Side chains at the interface of a nanobody and a lysozyme

The target was a lysozyme from Gammaproteobacteria, or possibly one domain of it: MSHAKKISNDFAPGPELYVRVRQGFVGQDSSLNRWCIENGVNRHSAMSCLKGVWNGPKGRALRQKIIEASGISN

The starting binder was a nanobody of 121 residues: EVQLVESGGGLVQPGGSLRLSCAASGRTSSIDEAGWFRQAPGKGRELVASINIRSGSTYYPDSVEGRFTISRDNAKRMVYLQMNSLRAEDTAVYYCAAIVDLDYTDEYQYWGQGTQVTVSS

Predicted starting complex, target first:
Amino acid sequence: MSHAKKISNDFAPGPELYVRVRQGFVGQDSSLNRWCIENGVNRHSAMSCLKGVWNGPKGRALRQKIIEASGISN
Amino acid sequence: EVQLVESGGGLVQPGGSLRLSCAASGRTSSIDEAGWFRQAPGKGRELVASINIRSGSTYYPDSVEGRFTISRDNAKRMVYLQMNSLRAEDTAVYYCAAIVDLDYTDEYQYWGQGTQVTVSS
């Protein structure tokens, strides 16, 4: 069954989102760090945007991309 | 086992530039990531730049974005921090740090001794 991905606005940035995203990648037998390497993303940029430290337009866009890749549901 | 030695610190006037170098020795082929941290008196240690050694991807916090540039020379086993438009608040001890095996840890395992950067008129 295909998923309509409802993203970002249902996941507040913060330490909890960062944990949820990492759990999502573990559920895919992968990791956030591996995804970052494969996609040319620095892991500190990923962490910063997920925790909400980086919250400008580019940071919000990266957050949405990572949430989608992690497969977590709203 | 990895050893890191920083150099290039010193006294510089506001608006000036300084280039820090970090020489790595030992089992350097296993280094996945390098970073530069700084610690001002009475403050915690703060990441100011990181680079993934294989992909070249970089990160800078807002406080230094556009002014600092991290780079590496894998053949020379060097990591650099170019610091431009320096301000008094950049005064700190600067540390080079490295991670081997990023798949298993997010924590920097190896640290240099630090090099002092002082921005003062």

The site on the target combined helical residues (Y18, R22, N33, R34, I37, R43, H44 and S45) with loop residues (S31, G40, V41 and N42). It was largely polar and rich in arginine. The binder met it with E33 from CDR1, L47 from the framework, S50, S57 and Y59 from CDR2, and L102, D106 and Y108 from CDR3. Numbering runs sequentially along each chain and follows no antibody scheme.

All structures and outcomes were computational predictions, and nothing was measured in an experiment. Each step made one mutation in the working design, meaning the best binder found so far, and was compared with it.

Step 1, R54F in CDR2, ranked lower than the starting design. The binder's R54 had only grazed the target's I37, and with phenylalanine there the model could not place the binder reliably. An aromatic ring might suit an isoleucine neighbor in principle, but so slight an original contact did not explain the loss.

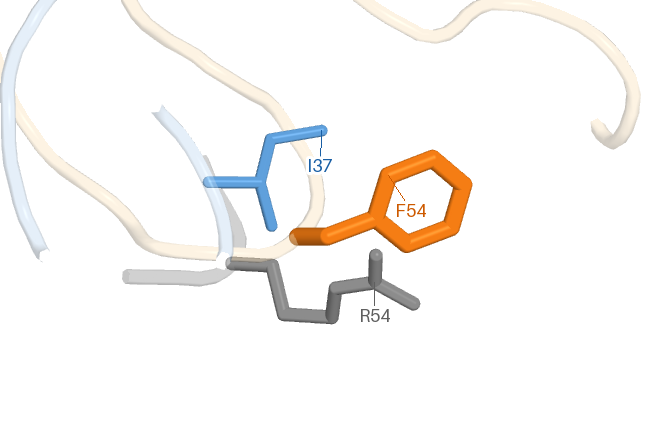
R54F is shown near I37, with the old side chain in gray, the new one in orange and target residues in blue. Dashes in these pictures mark polar contacts in a single prediction; the discussion ignores those that don't recur across predictions.

In step 2, N52I, also in CDR2, was predicted to bind more weakly. The asparagine had made only marginal contact with the target's I37 and N42, and the isoleucine variant had no dependable binding geometry. Isoleucine branches right beside the backbone, which may have put bulk where there was little room.

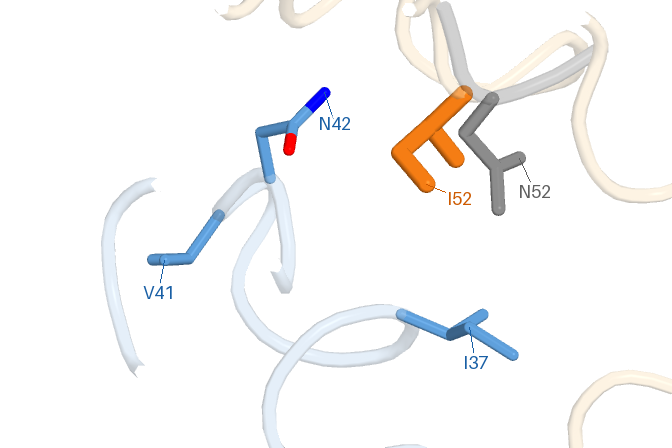
N52I is shown with the target's I37, V41 and N42.

Step 3 made E33V in CDR1, and the predicted effect was strongly negative. The binder's glutamate had lain against the target's R43 and formed a salt bridge with it. Valine is shorter and uncharged, and the model no longer settled on a complex. The charge pair was probably an anchor of the interface.

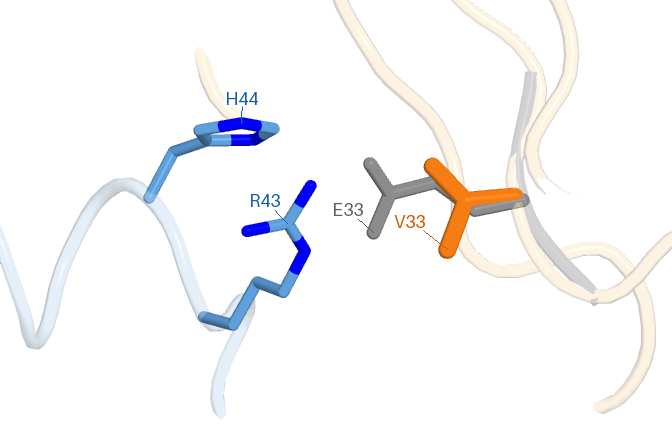
E33V is shown with the target's R43 and H44, the variant laid onto the earlier design's pose.

D106L in CDR3, step 4, was predicted to destabilize the complex. The aspartate had formed salt bridges with the target's R22 and R43, a hydrogen bond with N33 and a backbone hydrogen bond with R43. Leucine is similar in shape but has no polar side-chain atoms to offer these partners, a likely reason that the variant's placement became uncertain.

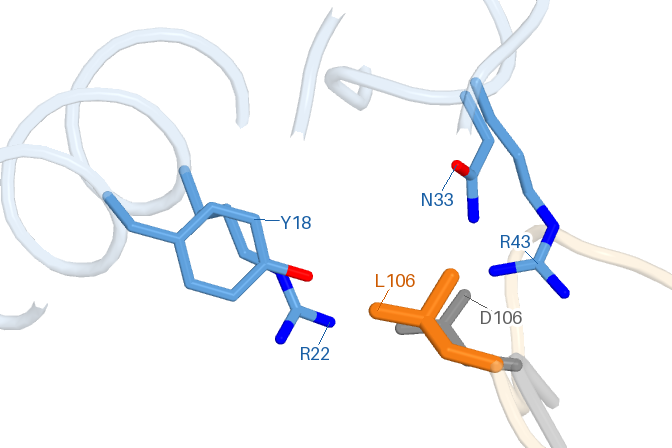
D106L is shown among the target's Y18, R22, N33 and R43.

With Y59W in CDR2, step 5, predicted binding was stronger. Tyrosine had rested against the target's N42, H44 and S45, and tryptophan rested against the same residues. With no new partner, the gain plausibly came from the larger ring system covering this patch more fully. Y59W entered the working design.

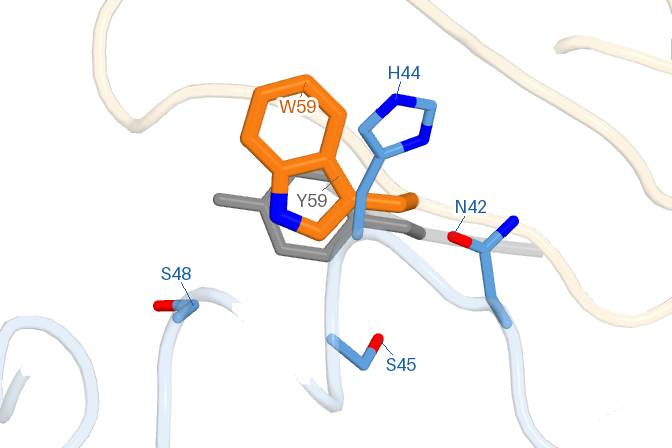
Y59W is shown with the target's N42, H44, S45 and S48.

Step 6, S55T in CDR2, ranked far lower. The serine had just brushed the target's G40, and threonine left the binder without a trustworthy pose. Threonine keeps the hydroxyl and adds only a methyl group, so the contacts did not account for an effect this large. The branch may have disturbed the shape of the loop.

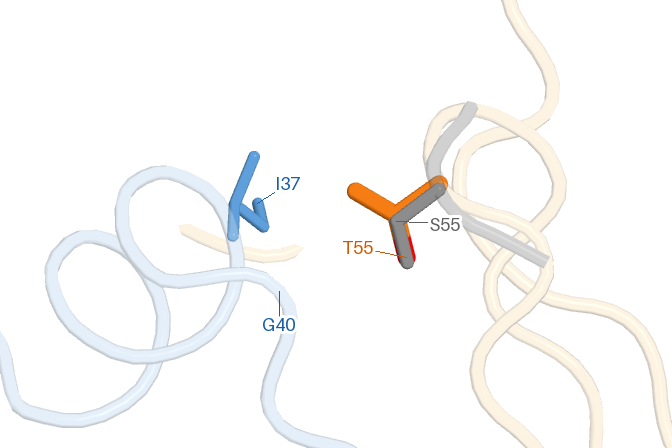
S55T is shown near the target's I37 and G40.

The predicted effect of step 7, S57Y in CDR2, was negative. The serine had sat against the target's N42 and hydrogen bonded with it, both through its own backbone and to the backbone of N42. Tyrosine lay against G40 instead, and the interface shifted. The binder's T58 gained a backbone hydrogen bond to N42, while its D103 touched S31 and hydrogen bonded with N33. However, the binder's E33 lost its packing against R43, L47 lost contact with H44, and S50 lost a hydrogen bond to N42. The ring seemed too large for the close fit that serine allowed.

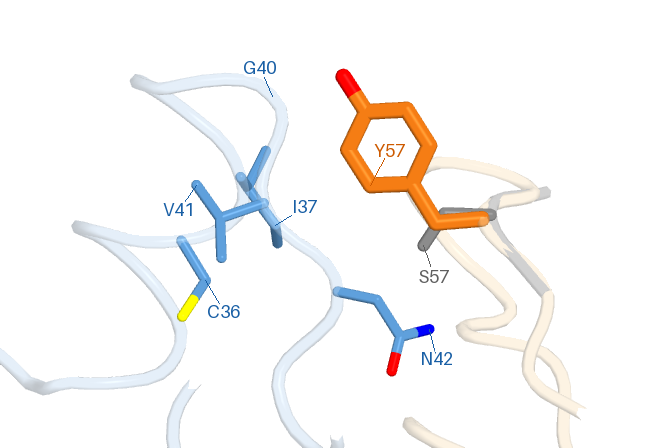
S57Y is shown with the target's C36, I37, G40, V41 and N42, the old binder laid onto the new pose.

Step 8 tried D106E, and predicted binding was essentially unchanged. In this working design, the aspartate had a salt bridge and a backbone hydrogen bond with the target's R43. Glutamate kept the backbone bond, formed its salt bridge with R22 instead, hydrogen bonded with N33 and lay along N33 and R43. These altered contacts brought no net gain, and D106 stayed.

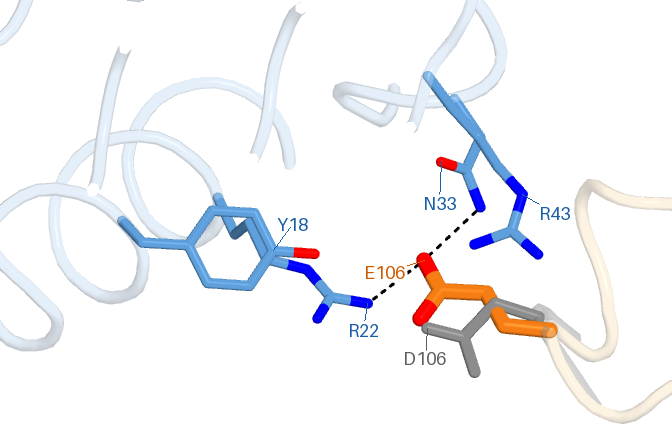
D106E is shown with the target's Y18, R22, N33 and R43.

S57H, step 9, was predicted to bind much more weakly. It replaced the serine that hydrogen bonded with the target's N42, and no reliable complex emerged. Histidine can form hydrogen bonds too, so polarity alone was apparently not enough. Together with the tyrosine result, this suggested that position 57 needed a small side chain.

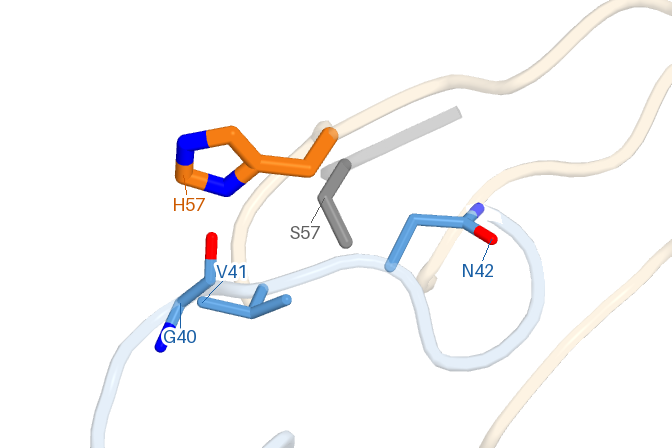
S57H is shown beside the target's G40, V41 and N42.

Step 10, I99E in CDR3, ranked lower. The isoleucine had been at the edge of contact with the target's R43, but glutamate found no lasting partner on the target. Elsewhere, the binder's E33 gained a hydrogen bond to H44 and S55 settled against G40, while S50 lost its hydrogen bond to H44 and S57 its packing against N42. An acid placed near an arginine did not guarantee a salt bridge, and here it may have unsettled its neighbors.

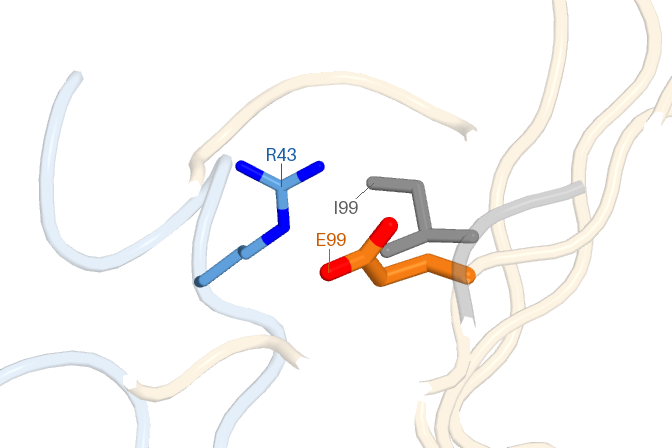
I99E is shown near the target's R43.

In step 11, N52M was predicted to stabilize the complex. Where asparagine had scarcely reached the target's I37 and N42, methionine made firm contact with both, and the binder's S55 also came to rest against G40. Methionine is hydrophobic like the isoleucine of step 2, but it is unbranched and flexible, which probably let it extend to the target without crowding. N52M joined Y59W in the working design.

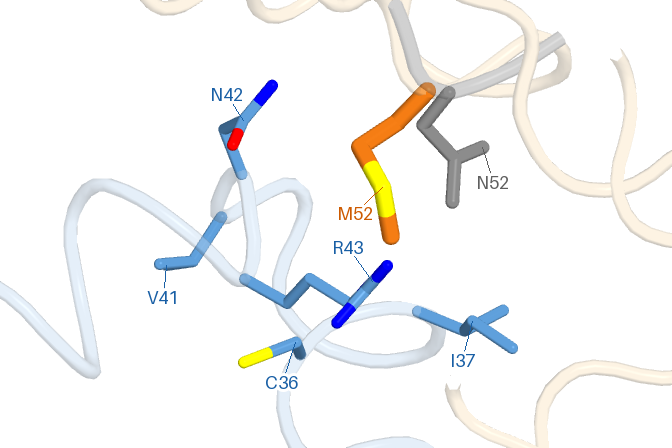
N52M is shown with the target's C36, I37, V41, N42 and R43.

Predicted binding was weaker with D106I, step 12. The aspartate now formed a salt bridge with the target's R22, a hydrogen bond with N33 and a backbone hydrogen bond with R43. Isoleucine kept the backbone bond and leaned against R43, but lost the links to R22 and N33. Nonpolar contact apparently did not make up for them.

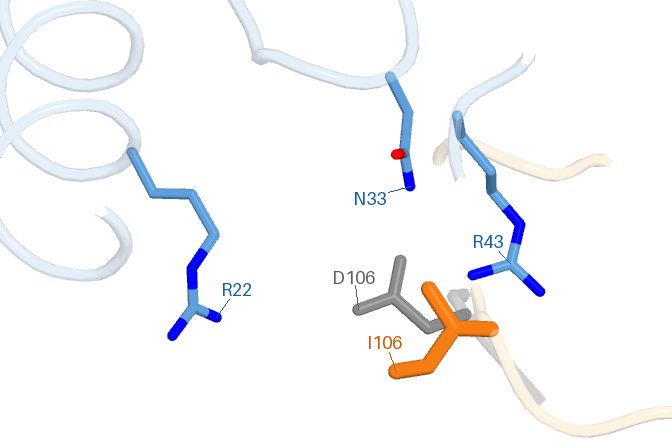
D106I is shown with the target's R22, N33 and R43.

Step 13, M52W, had a strongly negative predicted effect. Methionine had fitted against the target's I37 and N42, whereas the model could not dock the tryptophan variant with any certainty. Set beside isoleucine and methionine, this result pointed to a narrow space that admitted a slender chain but neither a branch near the backbone nor a broad, rigid ring.

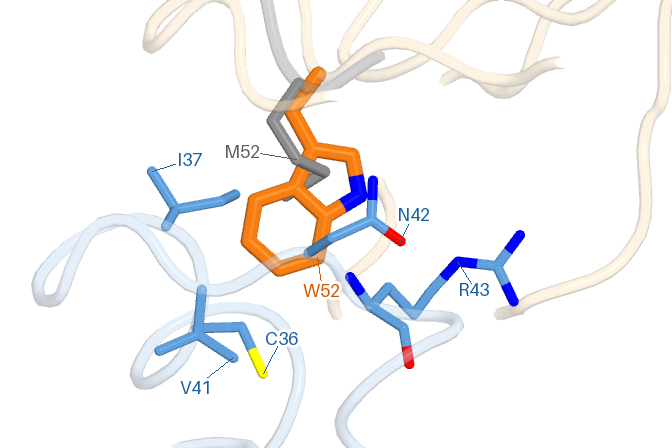
M52W is shown with the target's C36, I37, V41, N42 and R43.

Step 14 repeated D106L, now alongside M52 and W59, and it ranked lower. This time the complex was defined well enough to show what changed. Leucine retained only the backbone hydrogen bond to the target's R43, giving up the aspartate's salt bridge with R22 and hydrogen bond with N33. As with isoleucine, the lost polar contacts were the likely cost.

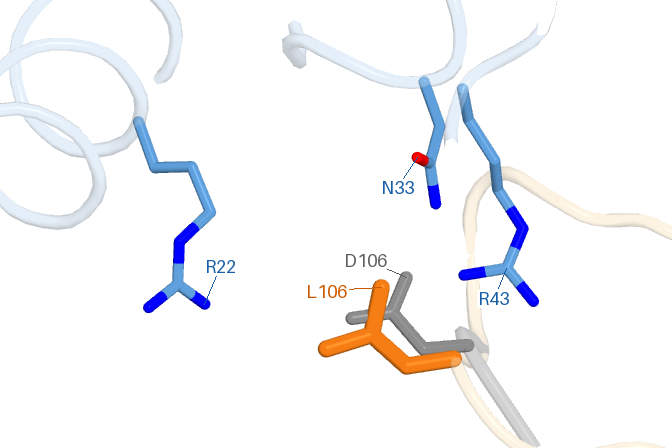
D106L is shown beside the target's R22, N33 and R43.

D103Y in CDR3, step 15, ranked about level with the working design. The aspartate had lain against the target's R34 and formed a salt bridge with it. Tyrosine gave up the salt bridge, stayed against R34 and also reached I37. The wider contact may have offset the lost charge pair, and D103 was retained.

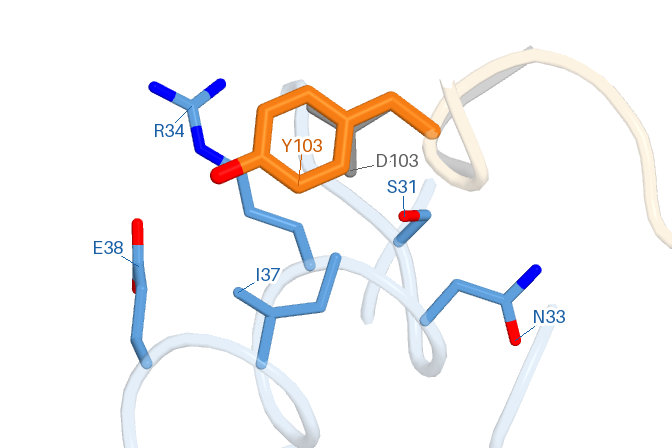
D103Y is shown with the target's S31, N33, R34, I37 and E38.

Step 16, S50I in CDR2, was predicted to destabilize the complex severely. The serine had hydrogen bonded with the target's N42 and H44, and had a backbone hydrogen bond to N42 as well. With isoleucine, the model found no convincing arrangement of the two proteins. The mutation removed a hydroxyl and added bulk, and either change could have been responsible.

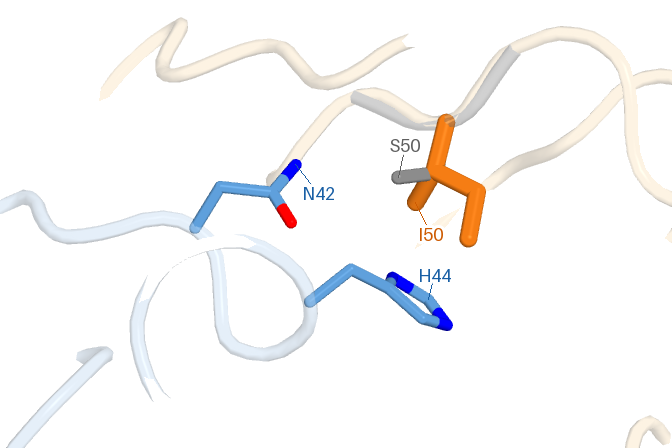
S50I is shown with the target's N42 and H44, the variant laid onto the earlier design's pose.

In step 17, D106S left predicted binding about the same. Serine lost the aspartate's salt bridge with the target's R22 but kept the hydrogen bond with N33 and the backbone bond with R43. Since leucine and isoleucine had lost the N33 bond too and ranked lower, polarity seemed to matter more here than charge. The working design kept D106.

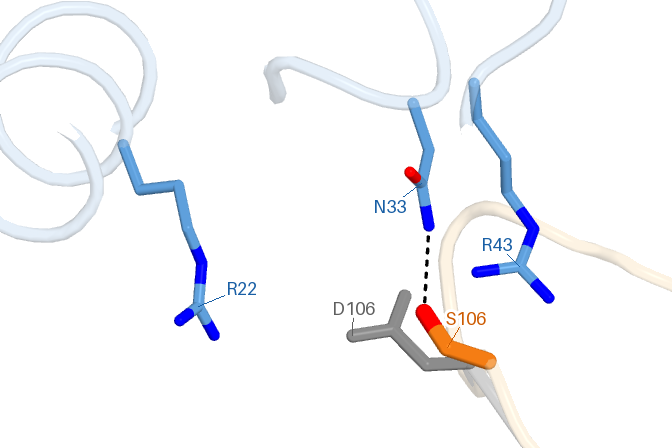
D106S is shown with the target's R22, N33 and R43.

Step 18 returned to D106E, now with M52 present, and the variant was predicted to bind more tightly. Glutamate preserved the aspartate's salt bridge with the target's R22, hydrogen bond with N33 and backbone bond with R43, and its longer chain added packing against N33 and R43. That packing may have supplied the gain. Yet glutamate had made the same contacts in step 8 without benefit, so the contacts did not fully explain the result, which may have depended on the rest of the binder. D106E was carried forward.

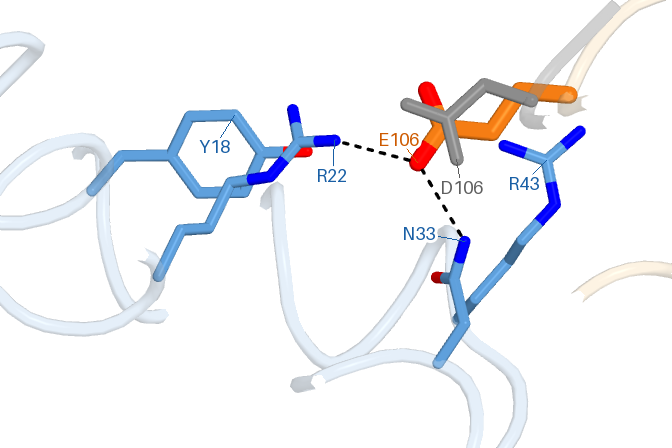
D106E is shown among the target's Y18, R22, N33 and R43.

The best design overall carried N52M, Y59W and D106E. It ranked far higher than the start, and its interface was predicted with confidence: EVQLVESGGGLVQPGGSLRLSCAASGRTSSIDEAGWFRQAPGKGRELVASIMIRSGSTWYPDSVEGRFTISRDNAKRMVYLQMNSLRAEDTAVYYCAAIVDLDYTEEYQYWGQGTQVTVSS

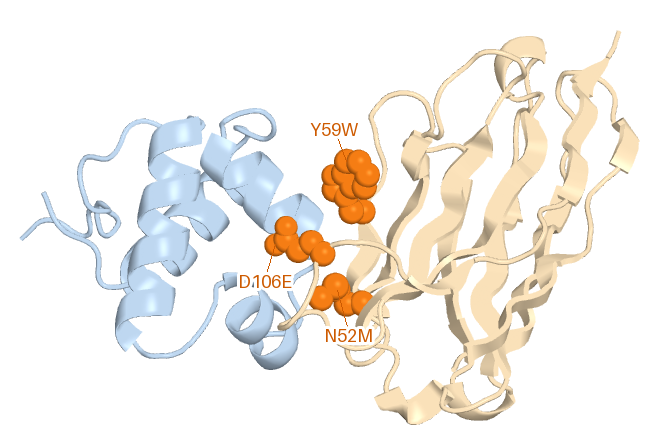
The whole final complex is shown with the target in pale blue, the binder in pale orange and the side chains that differ from the start as orange spheres.

For this target, the predictions favored a binder built around the target's N42, R43 and H44. An acid at binder position 33 paired with R43, and the small serines at 50 and 57 hydrogen bonded with N42, with S50 also reaching H44. Binder position 59 favored tryptophan over tyrosine across N42, H44 and S45. Position 52 favored a slender, flexible methionine, which in the final complex lay against N42 but no longer against I37. Position 106 favored a polar side chain able to hydrogen bond with the target's N33, with glutamate ranking highest once M52 was present. Position 103 accepted either aspartate or tyrosine against the target's R34. The binder's L47 rested against H44 and its L102 against N33, I37 and R43, although neither leucine was varied.

The predictions disfavored nonpolar replacements for the binder's polar contacts at 33, 50 and 106, rings at 57, and isoleucine or tryptophan at 52. They also went against phenylalanine at 54, threonine at 55 and glutamate at 99, where the original residues had made little contact. Added bulk was favored only where it appeared to fit and left the neighboring hydrogen bonds in place.